Side-chain changes in a minibinder directed at a Cro/CI family regulator

The target was a Cro/CI family transcriptional regulator from Comamonadaceae: MKPSALLAYFGSQAAIARTLGCSQPSVNEWFEKDSVPEGRQYQAQLATNGELVADRPADRAAALGLSPGGAAHCLSPSVSEGAHA

The starting design was a minibinder of 93 residues: SLPIVIEVYDPDGPPMRIFIGEQNGTVEIFIWLKDEDLDGPPAQIIALPRPSREEIEAVRKKVYKMARADGISEEEAQKAARRAADAVRALAA

A model of the two together, with the target as the first chain:
């Protein structure tokens, strides 16, 4: 999202700063640069329940230590659950 | 509603921070290590559509492992792991 979207949702730079737990001078810098830092975009997405969406360049979701292409069941300690069959 | 924020205590520096929220049945977890700026990208992003019990346990294990690798004490790492898993479970309900 752009800083203007934050302003439209929250109503003021002070409200943005209060919600995201950062200083208003930091928020003002985002408006001067027309850019919201990546981490603050994720925080804003969560704070708005996804009404504001972070600029996610590519799928960066990492599995929970699961294999990169695998599902959660790939973590089963017994891989030979049909060993006798 | 507001995201759940877990600050993982470390006596030697800033806390490790975990943000957890839910949208349309998908739980998202963002983890910053204790030396990372919250403006920058998180060290870990996890997105779980309709998290299962196995995935919730995997969150517990992942948070514990990351906290220990980041130098967090055993006690605080276990506490953070439990709180993260509980938060995922609560948001998935």
């Amino acid at each position: 999202m752009k800083p203007s979207a934050l302003l439209a949702y929250f109503g003021s730079q002070a409200a943005i700063a209060r919600t995201l737990g950062c200083s208003q001078p930091s928020v003002n810098e985002w408006f001067e640069k027309d850019s919201v830092p990546e981490g603050r975009q994720y925080q804003a997405q969560l704070a708005t329940n996804g009404e504001l969406v972070a600029d996610r360049p590519a799928d960066r979701a990492a599995a929970l230590g699961l294999s990169p292409g695998g599902a959660a069941h790939c973590l089963s300690p017994s891989v030979s659950e049909g060993a006798h069959a | 509603s507001l995201p759940i924020v877990i600050e993982v205590y470390d006596p030697d520096g800033p806390p490790m921070r975990i943000f957890i929220g839910e949208q349309n049945g998908t739980v998202e977890i963002f983890i910053w290590l204790k030396d990372e700026d919250l403006d920058g990208p998180p060290a870990q992003i996890i997105a779980l559509p309709r998290p299962s019990r196995e995935e919730i346990e995997a969150v517990r294990k992942k948070v514990y492992k990351m906290a220990r690798a980041d130098g967090i004490s055993e006690e605080e790492a276990q506490k953070a792991a439990r709180r993260a898993a509980d938060a995922v479970r609560a948001l998935a309900a």

The site centred on a helical stretch of the target carrying Gly39, Arg40, Tyr42, Gln43 and Leu46. The binder covered it with three strands and a loop, while its fourth strand and first helix met target Leu64. All structures and binding effects described here were model predictions, and experiments might show otherwise. Each candidate was compared with the baseline, the best design up to that point.

The first candidate carried F30K in the binder's third strand, where Phe30 lay against target Tyr42 and Leu46. Bearing this change, the binder was predicted to bind far less strongly. No reliable pose emerged, probably because a charged lysine was a poor substitute for an aromatic ring on this hydrophobic patch.

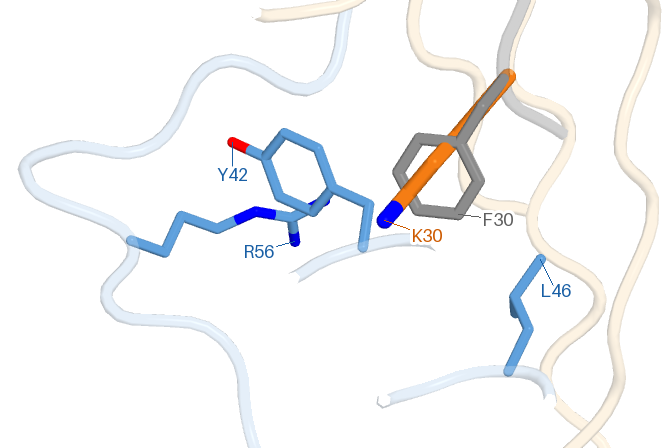
F30K laid onto the baseline pose, with the old side chain gray, the new one orange, and target Tyr42, Leu46 and Arg56 blue. Each close-up shows one of several predicted models, with close polar atoms joined by dashes; the discussion ignores those that don't recur across predictions.

I45L/I46P altered the fourth strand, where Ile45 touched target Tyr42 and Arg60, and Ile46 touched target Leu64. With this pair, the modelled grip was far worse. The binder could not be placed with confidence. Proline lacks a backbone amide hydrogen and may have disrupted the strand, although neither change was tested alone.

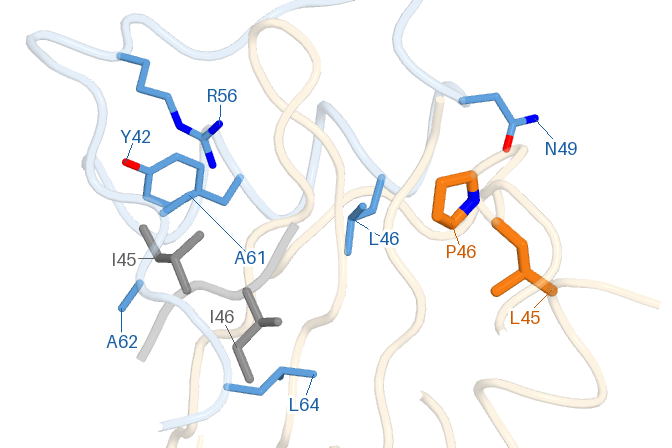
I45L/I46P laid onto the baseline pose, with target Tyr42, Leu46, Arg56 and Leu64 among the residues drawn.

G40R added a long, cationic side chain at binder Gly40, a loop residue that grazed target Gly39. The computed verdict was detrimental. The pose became uncertain, perhaps because there was little room so near the target backbone.

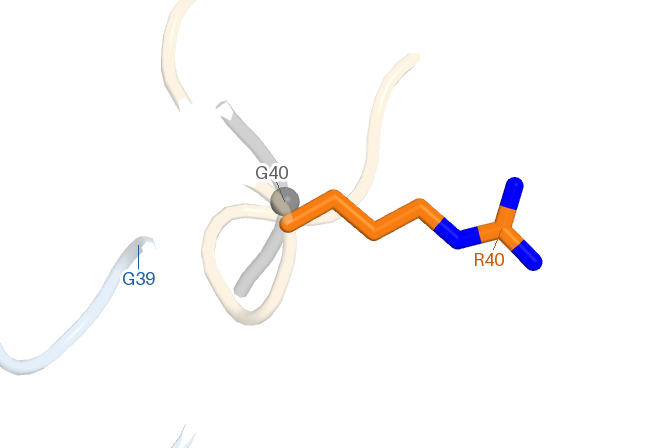
G40R beside target Gly39.

I46E put a carboxylate where binder Ile46 had rested on target Leu64. The prediction marked this candidate as probably a worse binder. It gave no dependable pose, consistent with the cost of placing charge against a leucine.

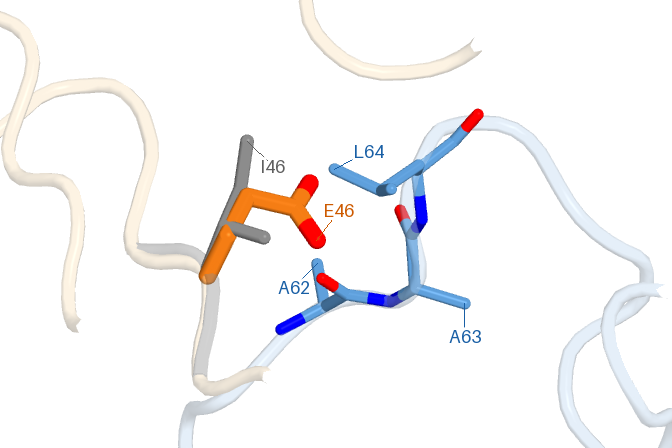
I46E laid onto the baseline pose, near target Ala62, Ala63 and Leu64.

L38F/A58K was built from a baseline in which the backbone of binder Leu38 hydrogen-bonded to target Gln43, and binder Ala58, in the first helix, touched target Leu64. It was predicted to be much the weaker binder. No convincing pose resulted. Lysine may have been too large and polar for the contact with Leu64, but the pair did not separate the two effects.

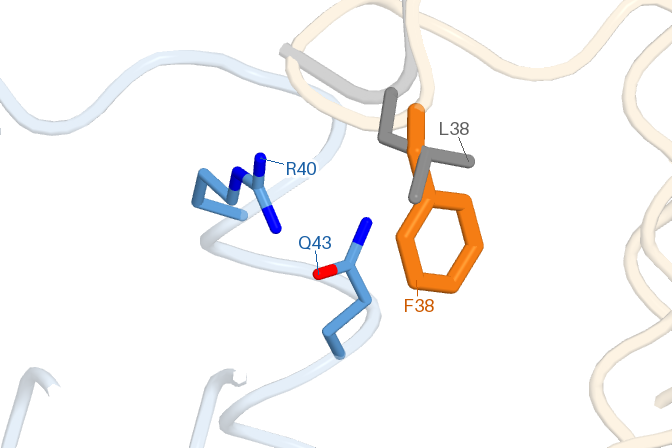
L38F laid onto the baseline pose, with target Arg40 and Gln43.

G40H returned to the binder glycine that brushed target Gly39. When introduced, it impaired predicted binding. The pose was again unresolved. Since histidine and arginine both fared poorly, the loop probably depended on glycine's small size or backbone freedom.

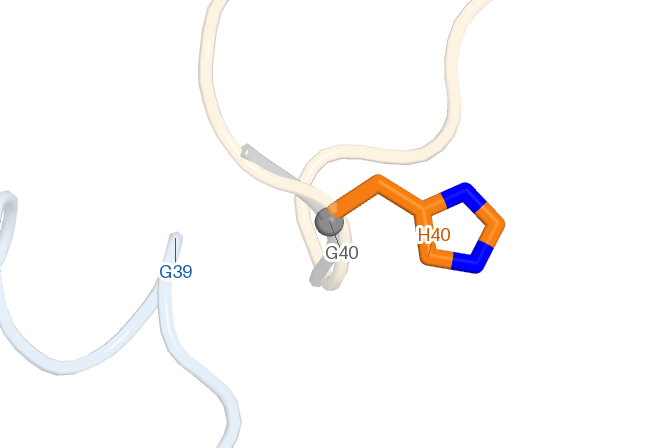
G40H laid onto the baseline pose, beside target Gly39.

P42Q replaced the loop proline that sat against target Tyr42. Bearing glutamine there, the binder was expected to bind far less strongly. No trustworthy placement was found. Proline may have both stiffened the loop and offered a compact surface to the aromatic ring.

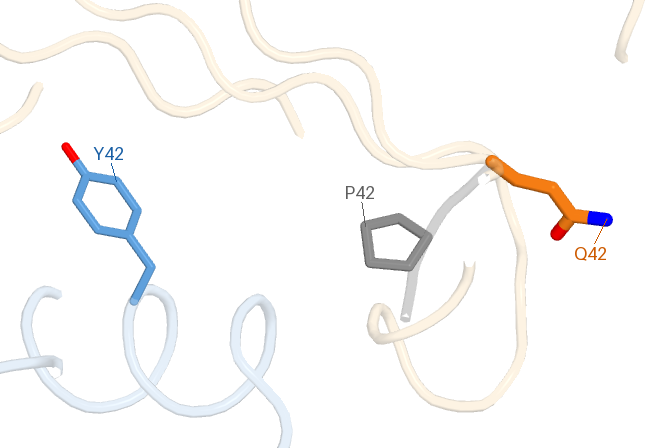
P42Q beside target Tyr42.

F19K changed the second strand, where Phe19 leaned on target Gln43. With lysine, the predicted grip was about the same, and the baseline was retained. Lys19 still touched Gln43, while the pose shifted and binder Ile46 left target Leu64. The aromatic ring appeared dispensable.

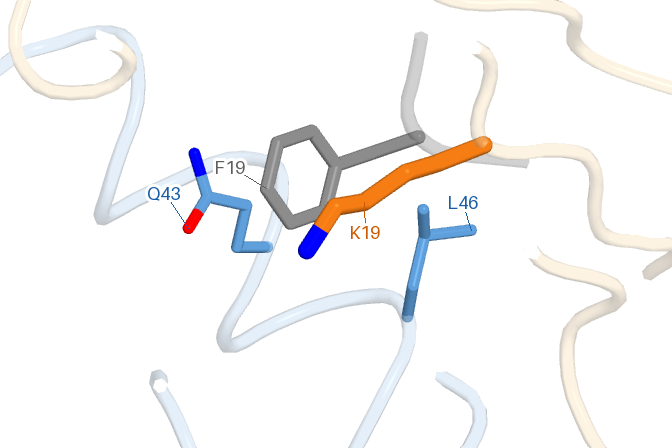
F19K with target Gln43 and Leu46.

F19M offered target Gln43 a flexible, nonpolar side chain in place of the same ring. The change was computed to be inconsequential and was not kept. Met19 reached target Tyr42, Gln43 and Leu46, but in the shifted pose binder Leu38 lost its hydrogen bond and Trp32 left target Gly39. Gains and losses may have cancelled.

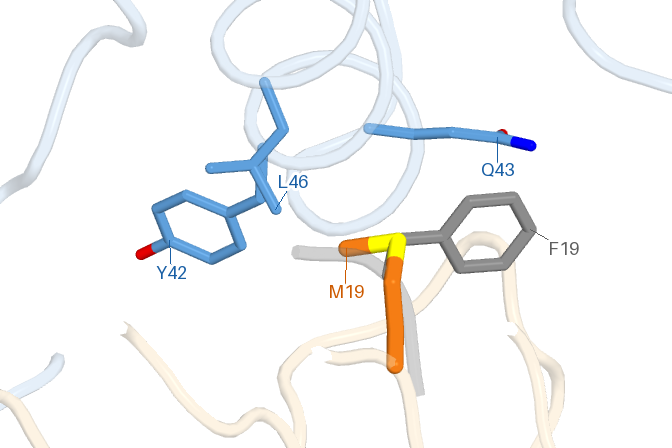
F19M with target Tyr42, Gln43 and Leu46.

F19D exchanged that phenylalanine, and its contact with target Gln43, for a short acidic residue. The prediction indicated a better binder, which became the baseline. Asp19 only skimmed target Gln43 and Leu46, and binder Lys62 gained contact with target Leu64. The local contacts did not explain the improvement.

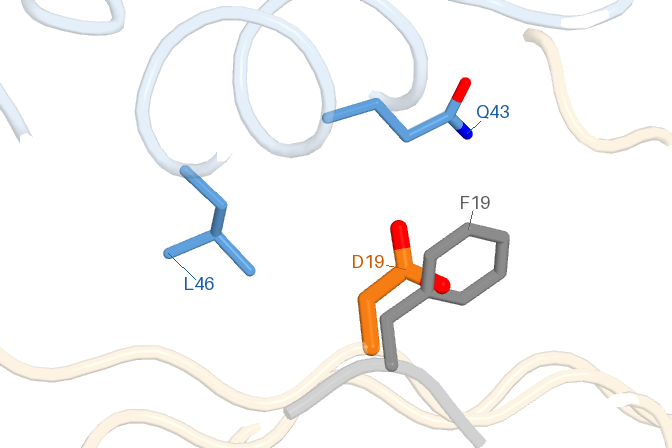
F19D with target Gln43 and Leu46.

G21S was built on this baseline, at a second-strand glycine lying just within reach of target Leu46. It was modelled as much the weaker binder. No firm pose remained, suggesting that even serine crowded the strand's approach to the target helix.

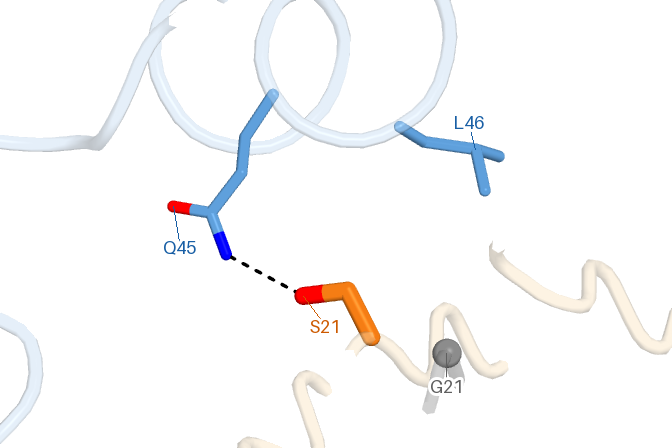
G21S with target Gln45 and Leu46.

I45Y/K62E replaced binder Ile45, which touched target Tyr42 and Arg60, and binder Lys62, which touched target Leu64. Introduced together, the changes improved predicted binding and were carried forward. In a shifted pose, Tyr45 lay against target Ala58, Asp59 and Arg60. Glu62 made no lasting contact, and binder Leu48 and Val59 also left target Leu64. The broader tyrosine surface may have outweighed those losses, although the gain could not be assigned to either change alone.

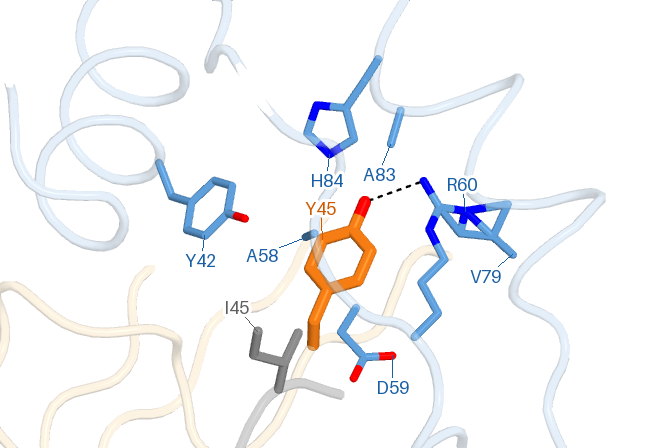
I45Y with target residues including Tyr42, Ala58, Asp59 and Arg60.

E22T/L38M altered binder Glu22, a second-strand residue in faint contact with target Asn49, and Leu38, whose backbone bonded to target Gln43. Bearing both, the binder was predicted to bind far less strongly. Thr22 remained marginal, while Met38 rested on Gln43 without the hydrogen bond. The pose shifted and binder Trp32 lost its contact with Gln43. These losses perhaps mattered more than the new hydrogen bonds from binder Asp19 and Gln23 to target Gln43 and Gln45, respectively.

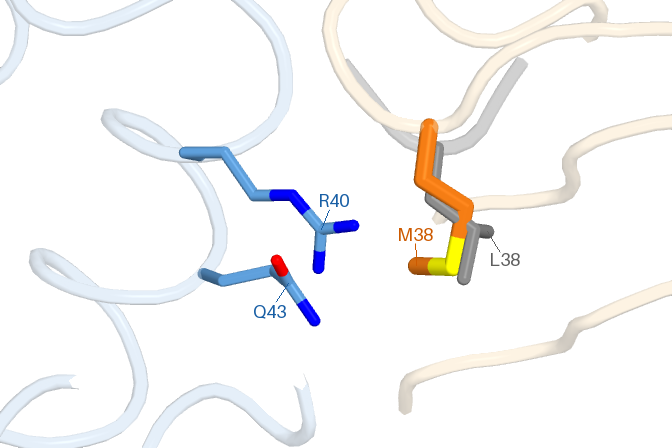
L38M with target Arg40 and Gln43.

W32H reduced the third-strand tryptophan that covered target Gly39 and Gln43. With histidine, the computed grip was far worse. No pose was well supported, and the smaller, more polar ring probably could not fill the space beside the target helix.

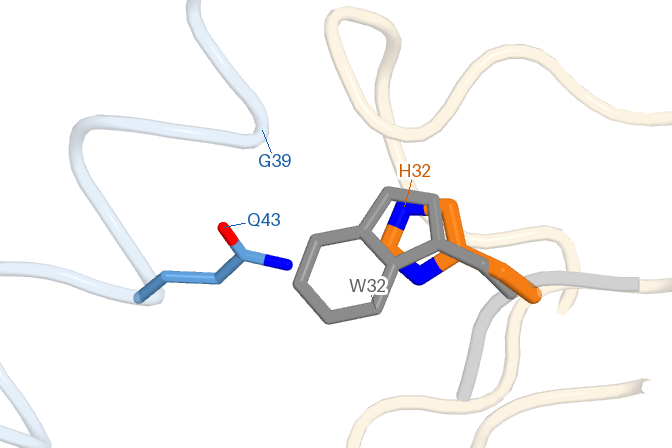
W32H with target Gly39 and Gln43.

L38F was then made alone, at the loop residue whose backbone bonded to target Gln43. The predicted effect was strongly beneficial, and this candidate became the baseline. Phe38 kept the bond as the pose shifted. Binder Arg17 gained contact with target Gln43, and the backbone of binder Asp37 bonded to target Arg40. Binder Asp39 traded its salt bridge with Arg40 for packing and lost its backbone bond to target Glu38. The ring therefore seemed to act indirectly, by reseating the loop. This also cast suspicion on A58K in the earlier pair, although the baselines differed.

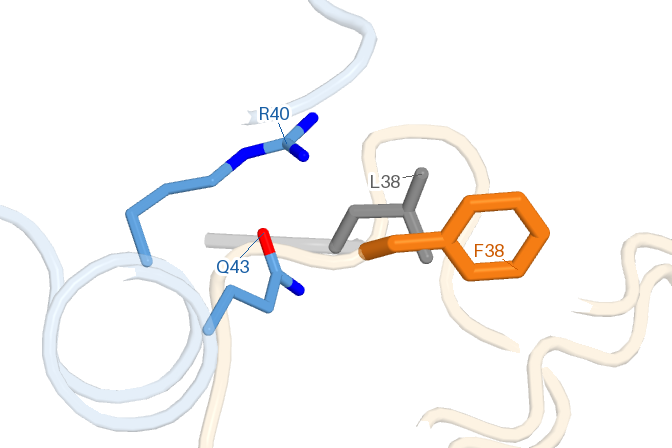
L38F with target Arg40 and Gln43.

A43G/Y45F changed two fourth-strand residues: Ala43, which had no persistent target contact, and Tyr45, which now touched target Ala58 and Asp59. The prediction marked it as probably a worse binder. Gly43 made no stable contact either, and Phe45 kept only target Ala58, while a shift in pose restored the salt bridge from binder Asp39 to target Arg40. Either the missing hydroxyl or a strand loosened by glycine could have been responsible.

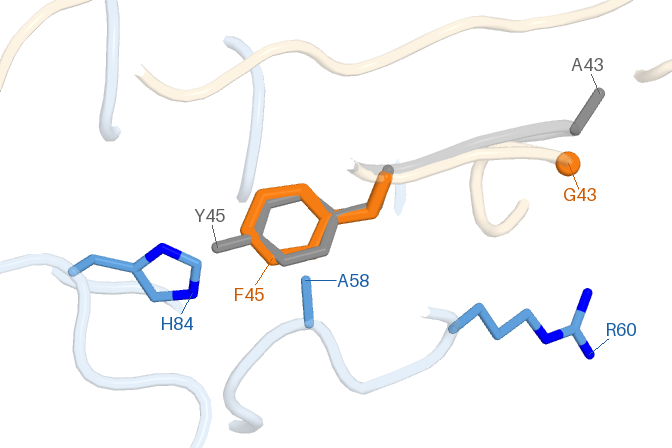
A43G/Y45F, with the baseline binder laid onto the new pose beside target Ala58, Arg60 and His84.

The best design overall carried F19D/L38F/I45Y/K62E and was predicted to bind far better than the start, with a confidently modelled interface. Its sequence was: SLPIVIEVYDPDGPPMRIDIGEQNGTVEIFIWLKDEDFDGPPAQYIALPRPSREEIEAVRKEVYKMARADGISEEEAQKAARRAADAVRALAA

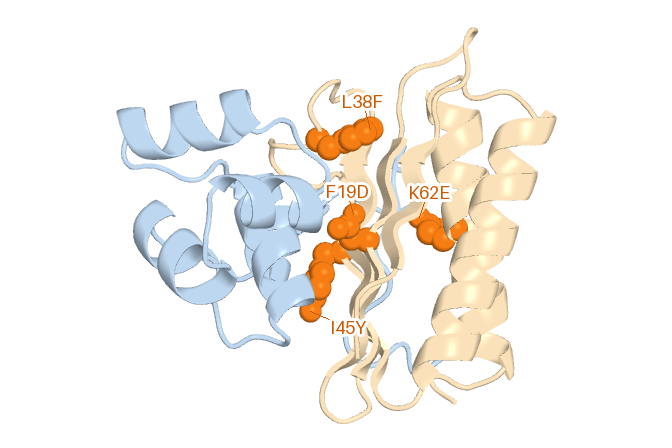
The final complex, with the target pale blue, the binder pale orange, and side chains that differ from the start as orange spheres.

Taken together, the predictions favored a binder that met the target helix with large aromatic residues, Phe30 against target Tyr42 and Leu46 and Trp32 against target Gly39 and Gln43, supported by Pro42 on target Tyr42. They favored glycine at binder positions 21 and 40, the latter ending in a backbone hydrogen bond with target Gly39, and phenylalanine at 38 with its backbone bond to target Gln43 intact. Binder position 46 suited a hydrophobic strand residue, which finally lay against target Leu75. Position 19 tolerated varied chemistry but did best with aspartate, and Tyr45 was favored in combination with Glu62. The predictions disfavored lysine at 30, glutamate at 46, a smaller ring at 32, glutamine in place of Pro42, and added bulk at either glycine.